Side-chain swaps in a nanobody modelled against a CENP-V/GFA domain-containing protein

The surface that the nanobody covers on this CENP-V/GFA domain-containing protein is made of beta strand, short helical turns and neighboring loops. It mixes hydrophobic side chains with charged and polar ones, along with exposed backbone that can accept or donate hydrogen bonds. Every structure and every effect on binding described here is a computer prediction, and none has been measured.

Target sequence: MIYQGSCHCGAITFEVEAPDEVEVENCNCSICNMSGFLHLIVPQHHFRLISGADNITTYTFNTGVAKHTFCKTCGIKPFYIPRSNPDGVDVNLRCLTPQPKAVKIVAFDGQNWEQHAYTLAHKSL

Starting nanobody: EVQLVESGGGLVQAGGSLRLSCVASGITLGDFITAWYRQPPGNERDWVATIAGGVTYYADSVKGRFTVSRDNAKNTLYLQMNSLEPEDTATYYCWDFRENIWGQGTLVTVSS

Modelled complex:
């Protein structure tokens, strides 16, 4: 199913292909907790940016593997490139319209990332 | 330094064809998301086509006429444009998702 996504001000718009029923991660690491991000990880070929590439600002820290992307205008984080799946796109479920028919929210211990990240690798294949 | 450089634009009559190239340096395009956009005169930049992992997507206005492809050996993104129409007149840009960078653009003018 193809979902429409955006930031709050509408400057960034995108499409994502995902099932009607999805499992998303609620990560306890500091940046994820601060941003309220619900992780819908998809393969890159399931994601396409429609508008607003000029409105994206990128934040990196530590290793720089994760590329955290925000709307310059409204500050919403609609998607980013996660450390766990650098070959995929991590989409904020909260930014999609309509929402998937069924959503399973699972806790992910991002504070102990090295021990758990392998459980997510299949989601970007 | 990371760069994208587009080429292949020019003046063409309606119904004609052009192939645009976008050569990347400082990054490897690989299987990652790369895309073509266009900016018609006096308008905002519109999405044209995306390639990621060998899968292609197109805006409705160009489906069946345009083909995006990538040659990883040459680190080059292509846009084959057939059956060109005057409304295809624009500056065409390639874009890389991971680095969020644009090329300088190549102008395509389609005359009636």
């Amino acid at each position: 199913m193809i979902y429409q996504g955006s930031c709050h001000c509408g400057a960034i718009t995108f499409e994502v292909e995902a099932p009607d029923e999805v499992e998303v991660e609620n990560c306890n690491c500091s940046i994820c907790n601060m941003s309220g991000f619900l992780h819908l990880i998809v393969p890159q070929h399931h994601f396409r940016l429609i508008s607003g590439a000029d409105n994206i600002t990128t934040y990196t820290f530590n290793t720089g593997v994760a590329k955290h992307t925000f709307c310059k205008t409204c500050g919403i984080k609609p998607f980013y490139i996660p450390r766990s799946n650098p070959d995929g796109v991590d989409v904020n479920l909260r930014c999609l319209t309509p929402q998937p028919k069924a959503v399973k929210i699972v806790a992910f211990d991002g504070q102990n990332w090295e021990q758990h990240a392998y459980t997510l690798a299949h989601k970007s294949l | 330094e990371v760069q994208l450089v587009e080429s292949g634009g020019g003046l063409v009559q309606a119904g004609g064809s052009l192939r645009l190239s976008c050569v990347a340096s400082g990054i490897t395009l690989g299987d990652f998301i790369t895309a073509w956009y266009r900016q018609p005169p006096g308008n905002e930049r519109d999405w044209v086509a995306t390639i990621a992992g060998g899968v292609t997507y197109y805006a409705d206005s160009v489906k069946g006429r345009f083909t995006v492809s990538r040659d990883n050996a040459k680190n080059t993104l292509y846009l084959q444009m057939n059956s060109l129409e005057p409304e295809d007149t624009a500056t065409y840009y390639c874009w890389d998702f991971r680095e969020n960078i644009w090329g300088q653009g190549t102008l395509v003018t389609v005359s009636s």

Residues are numbered sequentially along each chain, with no antibody numbering scheme. At the start, the nanobody's CDR1 lies against target Q44, F47 and D87, its CDR2 against H45 and R48, and its CDR3 against a largely hydrophobic group that includes F47, L49, I56, F79, I81 and V89. The framework also takes part, with nanobody R45 forming a salt bridge to target D54. Each round alters the template, meaning the best design up to that point, and is judged against it. All swaps are in the nanobody.

Round 1 swaps I to N at position 33 in CDR1, where the isoleucine touches target Q44 and F47 and hydrogen-bonds to Q44 through its backbone. The variant ranks about level with the template and is not carried forward. N33 keeps that bond and adds hydrogen bonds to the backbone of target Q44 and F47, but gives up the hydrophobic contact with F47. The polar gain may simply offset the nonpolar loss.

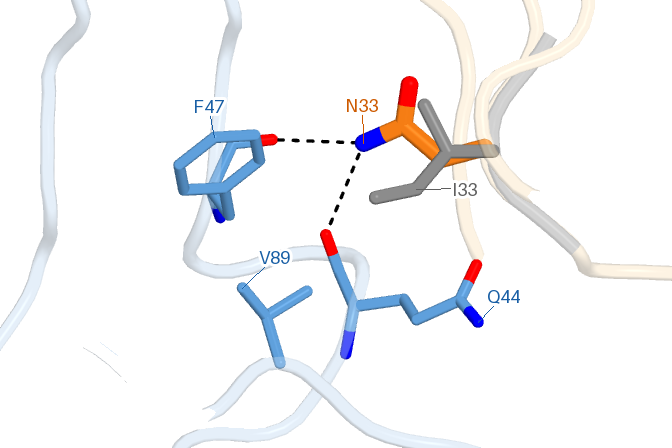
I to N at position 33 beside target Q44, F47 and V89, with the old side chain in gray, the new one in orange and target residues in blue. Here and below, any dashes link polar atoms that lie close in one sampled model; only those that persist from model to model count as bonds in the text.

Round 2 swaps A to S at position 52 in CDR2, where the alanine rests against target H45. Predicted affinity is essentially unchanged, and the alanine stays. The serine still touches H45 and forms hydrogen bonds to the backbone of target Q44 and H45. Such bonds may add little because they replace bonds that the same groups would otherwise make with water.

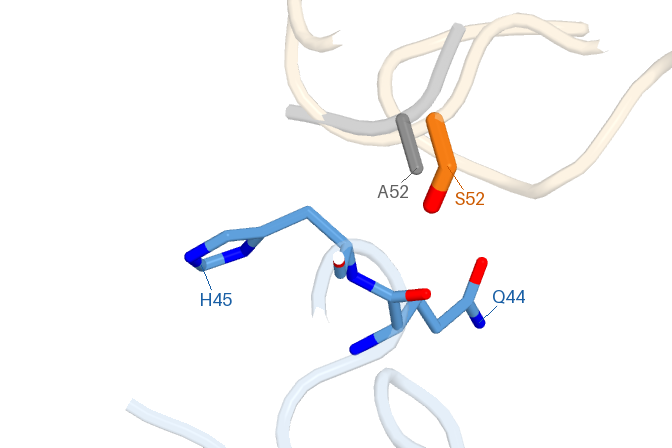
A to S at position 52, with target Q44 and H45.

Round 3 swaps W to Y at position 95 in CDR3, where the tryptophan lies on target L49 and A53. This is expected to enhance affinity, and the variant becomes the template. The tyrosine touches the same residues, so the differences lie elsewhere. Nanobody F32 now reaches target I81 and G88, the backbone of nanobody G53 bonds to target Q44, and nanobody I33 loses contact with F47. The smaller ring may let the neighboring loops settle differently.

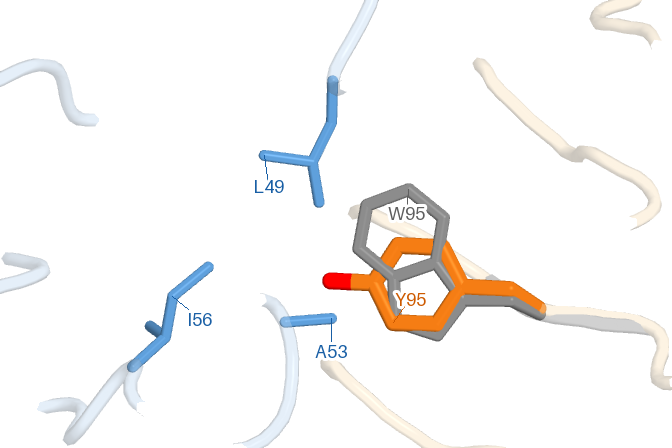
W to Y at position 95, with target L49, A53 and I56.

Round 4 swaps I to T at position 33, whose isoleucine now meets only target Q44, by contact and a backbone hydrogen bond. The calculation favors the swap, and T33 joins Y95 in the template. The nanobody takes up a new orientation in which T33 lies against target L49 and bonds to its backbone, while framework Y37 touches target A53 and bonds to the backbone of G52 and A53. In exchange, nanobody F32 leaves target I81 and D87, and nanobody D31 loses a bond to Q44. A short side chain with a hydroxyl plausibly lets the nanobody sit close to this stretch of target backbone.

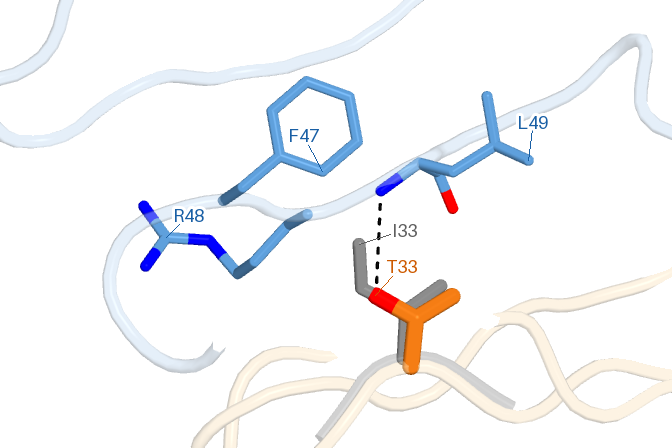
I to T at position 33, with target F47, R48 and L49 and the previous nanobody superimposed on the new pose.

Round 5 swaps Y to W at position 95, where the tyrosine in the new orientation touches only target A53. The result is a large predicted loss, so the tyrosine is retained. The tryptophan actually reaches further, to target L49, A53 and I56, although nanobody Y37 loses contact with target D54 and nanobody T50 no longer rests against target I50. The larger ring may be hard to accommodate in this template, but the contacts do not account for the size of the loss.

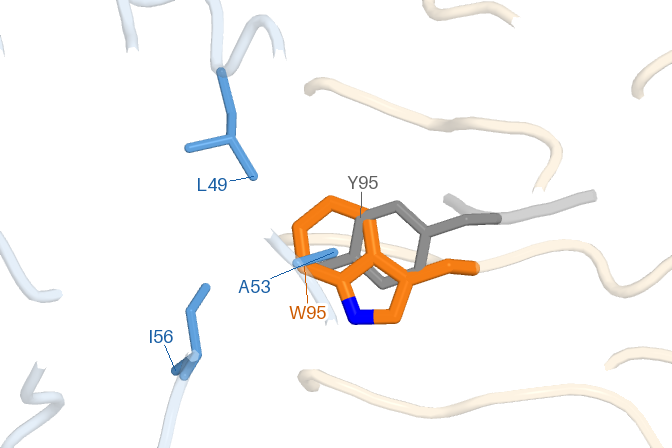
Y to W at position 95, with target L49, A53 and I56.

Round 6 swaps Y to V at position 95, again replacing the ring that lies on target A53. The variant ranks far worse and is dropped. It cannot be placed reliably on the target, so no new contacts can be assigned. A short, branched side chain probably fails to cover a surface that either aromatic ring can reach.

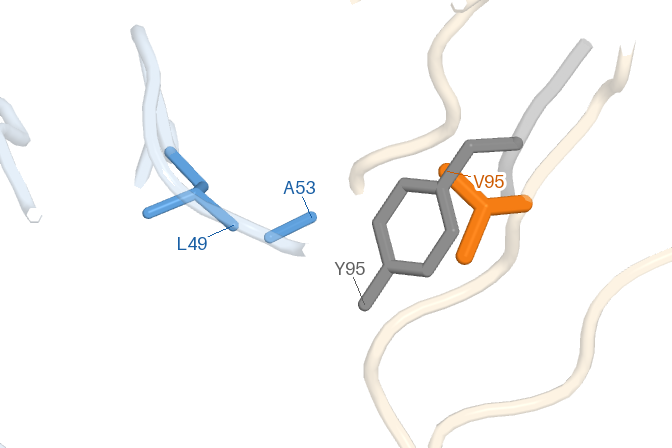
Y to V at position 95, with target L49 and A53.

Round 7 swaps R to Y at position 98 in CDR3, where the arginine lies against target Q44. The calculation strongly disfavors it and yields no dependable arrangement of the complex. A flexible, positively charged side chain may suit this polar edge, near target D87, better than a rigid ring does, though a single substitution cannot separate charge from shape.

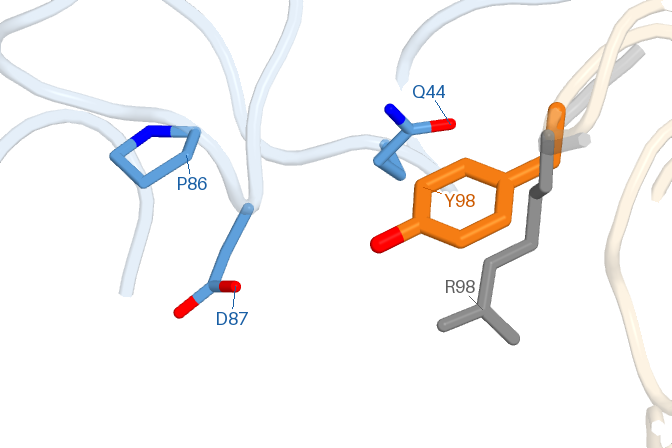
R to Y at position 98, superimposed on the template's pose, with target Q44, P86 and D87.

Round 8 swaps Y to W at position 57 in CDR2. The tyrosine hydrogen-bonds to target E15 and R48 and touches E15 and I50. The swap is expected to reduce affinity sharply, and the variant has no well-defined binding mode. Tryptophan is aromatic but bulkier, and it lacks the hydroxyl that can both donate a hydrogen bond to a glutamate and accept one from an arginine.

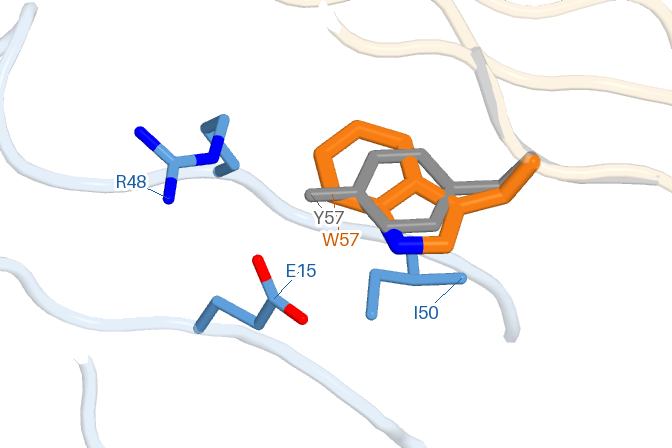
Y to W at position 57, superimposed on the template's pose, with target E15, R48 and I50.

Round 9 swaps A to R at position 52, where the alanine has been against target R48 since the change in orientation. A large predicted loss follows, with the nanobody's position left uncertain. The arginine probably crowds a tight space, and it would also bring one positive charge close to another.

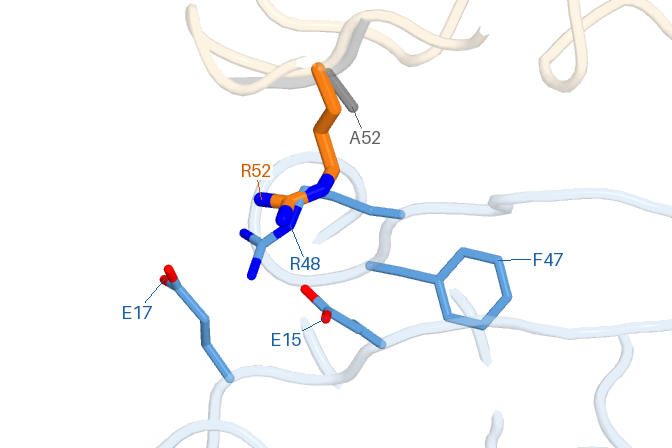
A to R at position 52, superimposed on the template's pose, with target E15, E17, F47 and R48.

Round 10 swaps T to Y at position 33, where the threonine touches target L49 and bonds to its backbone. This variant ranks worse, and T33 remains. The tyrosine also bonds to the L49 backbone, while lying against target F47 and R48 and making a backbone bond to Q44. However, the nanobody moves, recovering the D31 and F32 contacts given up in round 4 and losing those of Y37 with target G52 and A53. The bond to L49 is evidently not enough, and the small size of threonine seems to matter as well.

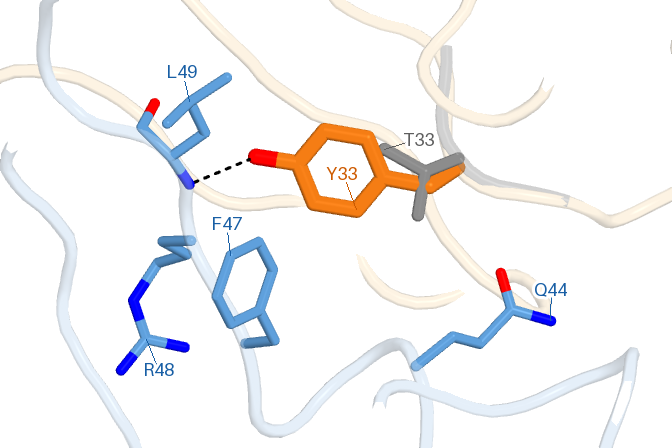
T to Y at position 33, with target Q44, F47, R48 and L49 and the previous nanobody superimposed on the new pose.

Round 11 swaps A to D at position 52, the alanine that faces target R48. The variant is heavily disfavored by the calculation, which finds no trustworthy placement for it. An aspartate might in principle pair with the arginine, yet both charges fare badly here. Limited room, or the cost of burying any charge, would explain both results and is consistent with the earlier tolerance of serine.

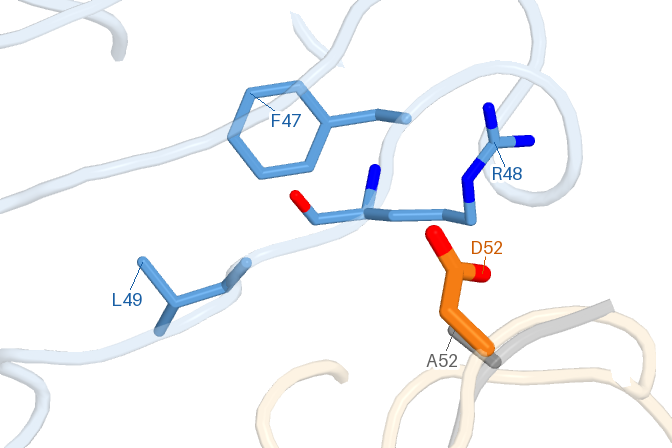
A to D at position 52, superimposed on the template's pose, with target F47, R48 and L49.

Round 12 swaps Y to E at position 57, removing the tyrosine that bridges target E15 and R48 and touches I50. Predicted affinity falls steeply, and the complex is too uncertain to read contacts from. A glutamate could attract R48, but it would likely repel E15 and offers no ring to lay against I50.

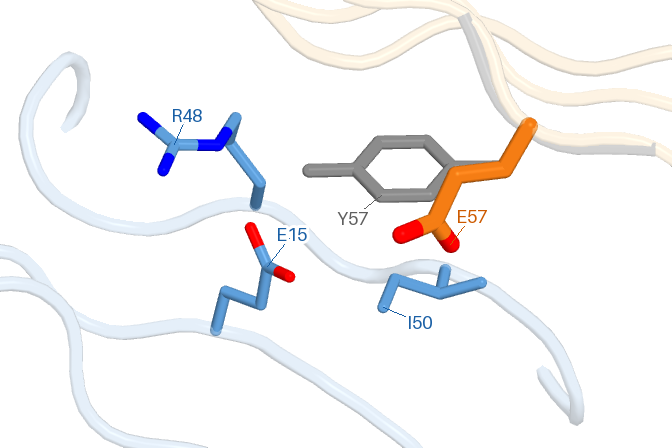
Y to E at position 57, superimposed on the template's pose, with target E15, R48 and I50.

Round 13 swaps F to Q at position 97 in CDR3, where the phenylalanine sits among target F47, L49, F79 and V89. The design ranks far below the template, and its docking is unresolved. These neighbors are all hydrophobic, so a polar amide probably fills the space poorly and sheds water without finding good hydrogen-bond partners.

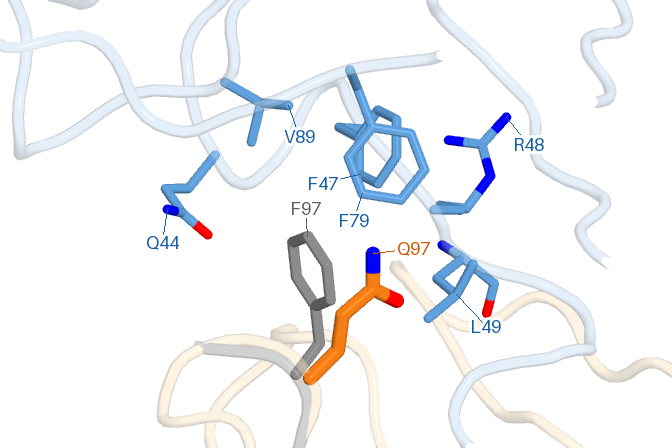
F to Q at position 97, superimposed on the template's pose, with target Q44, F47, R48, L49, F79 and V89.

Round 14 combines G to D at position 53 in CDR2 with Y to W at position 95. The glycine has no consistent contact with the target, and the tyrosine touches target A53. Together they give a large predicted loss and no credible model of the complex. The tryptophan alone is already strongly disfavored in this template, so the result shows only that the aspartate does not compensate.

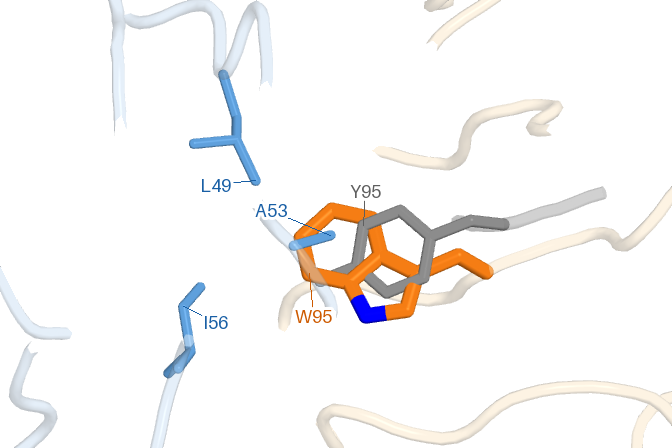
Y to W at position 95, one of the paired swaps, with target L49, A53 and I56.

Round 15 combines T to M at position 34 in CDR1 with Y to W at position 95. The threonine makes no lasting target contact, while the tyrosine lies on target A53. The pair is expected to reduce affinity greatly and is set aside. With no reliable structure to inspect, the methionine's own effect cannot be separated from that of the tryptophan.

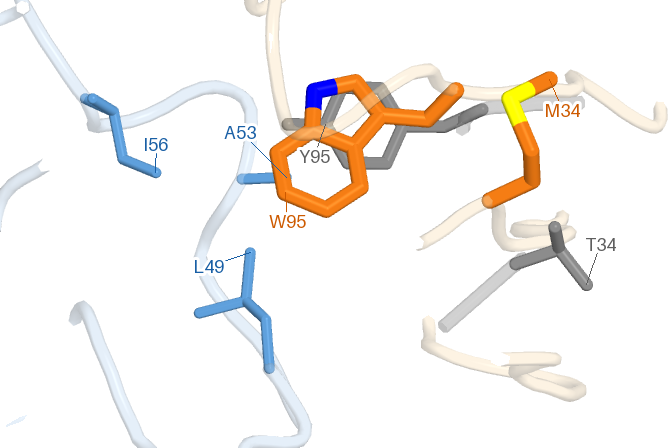
Y to W at position 95 and T to M at position 34, with target L49, A53 and I56.

Round 16 swaps Y to I at position 57, again replacing the partner of target E15, R48 and I50. The calculation strongly disfavors isoleucine and cannot settle on a binding mode. This side chain is hydrophobic but cannot bond to either charged residue. Taken with the tryptophan and glutamate results, this suggests that the site needs both the ring and the hydroxyl of tyrosine.

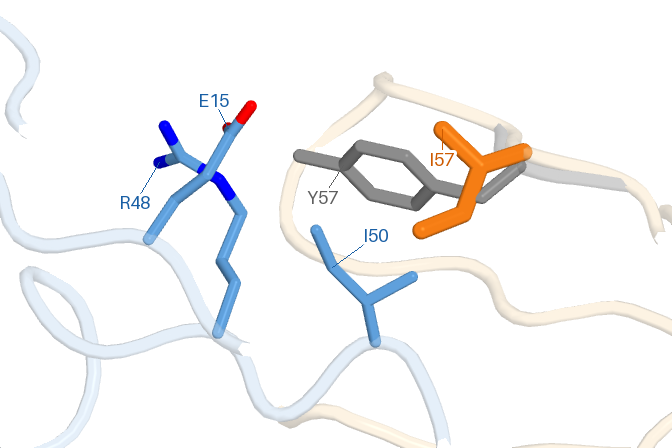
Y to I at position 57, superimposed on the template's pose, with target E15, R48 and I50.

Round 17 combines F to G at position 32 in CDR1 with Y to W at position 95. The phenylalanine lies against target Q44 and the tyrosine against target A53. The outcome is a predicted gain, and both swaps enter the template. G32 only grazes Q44, while W95 covers target L49, A53 and I56. Nanobody D31 gains contact with target H45, R98 gains a hydrogen bond to Q44, and R45 forms a salt bridge with D54, although Y37 loses contact with D54.

Round 5 has the same tryptophan touching the same residues, so the glycine is what separates that large predicted loss from this gain. Removing the phenyl ring, or loosening the loop, may let the nanobody accommodate the tryptophan. The glycine is not tested alone, so its value alongside Y95 is unknown.

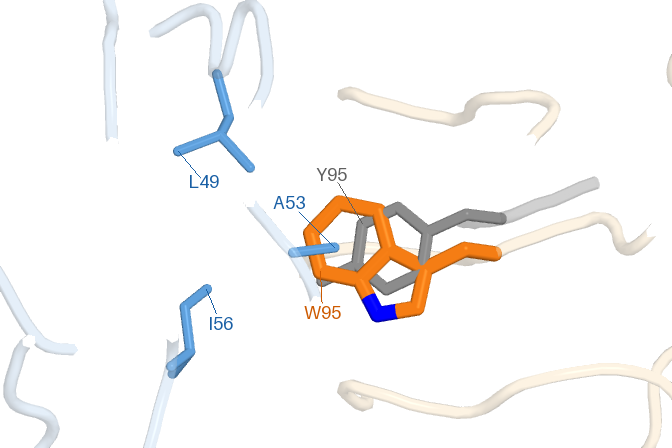
Y to W at position 95, one of the paired swaps, with target L49, A53 and I56.

Round 18 swaps T to P at position 50 in CDR2, where the threonine hydrogen-bonds to the backbone of target I50. The variant ranks worse and is not kept. Proline touches I50 but cannot donate a hydrogen bond, and nanobody W47 also loses its bond to that backbone. Nanobody T33 moves from target L49 toward F47 and R48, R45 loses close contact with target D54, and R98 gains a backbone bond to target K67. The lost bonds along the target strand are the likeliest cause.

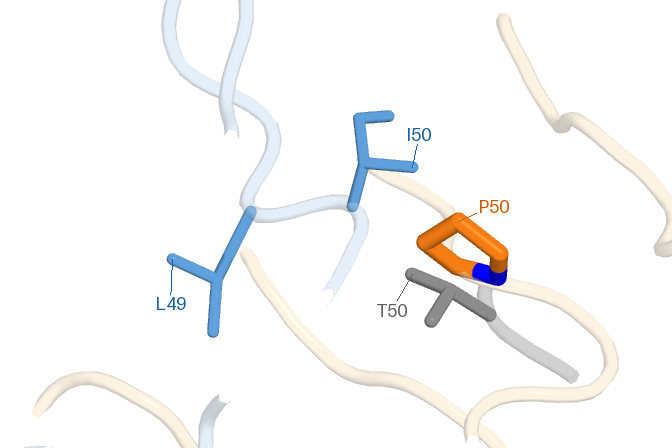
T to P at position 50, with target L49 and I50.

The best design overall is that of round 17. It differs from the start by F to G at position 32 and I to T at position 33, with position 95 back at tryptophan. It ranks far better than the starting nanobody, although its modelled interface is only moderately certain.

Final nanobody: EVQLVESGGGLVQAGGSLRLSCVASGITLGDGTTAWYRQPPGNERDWVATIAGGVTYYADSVKGRFTVSRDNAKNTLYLQMNSLEPEDTATYYCWDFRENIWGQGTLVTVSS

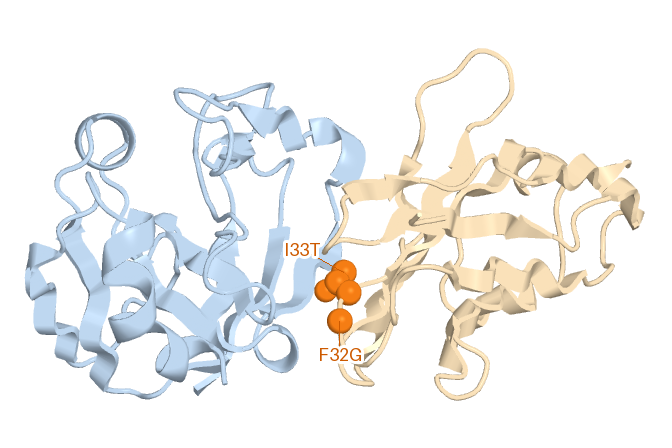
The whole final complex, with the target in pale blue, the nanobody in pale orange and the side chains that differ from the start as orange spheres.

On this target, the predictions favor a binder that hydrogen-bonds to the exposed backbone from L49 to A53 and covers the adjacent hydrophobic surface with aromatic rings. Nanobody T33, Y37, W47 and T50 supply the backbone bonds, with a small hydroxyl-bearing side chain preferred at position 33. Position 97 calls for a hydrophobic ring among target F47, L49, F79, I81 and V89. Position 95 calls for an aromatic ring over target A53, and in the final orientation tryptophan is favored only alongside glycine at position 32. Tyrosine at position 57 links target E15 and R48, position 52 is best kept small and uncharged, and arginine at position 98 suits the polar edge around target Q44. The salt bridge from nanobody R45 to target D54 is present but untested by any swap.

The predictions argue against a bulky ring at position 33 or 98, proline at 50, either charge at 52, loss of the tyrosine at 57, valine at 95 and a polar amide at 97. They also show that added contacts do not guarantee a gain, and that a side chain disfavored in one template can be favored once another position changes.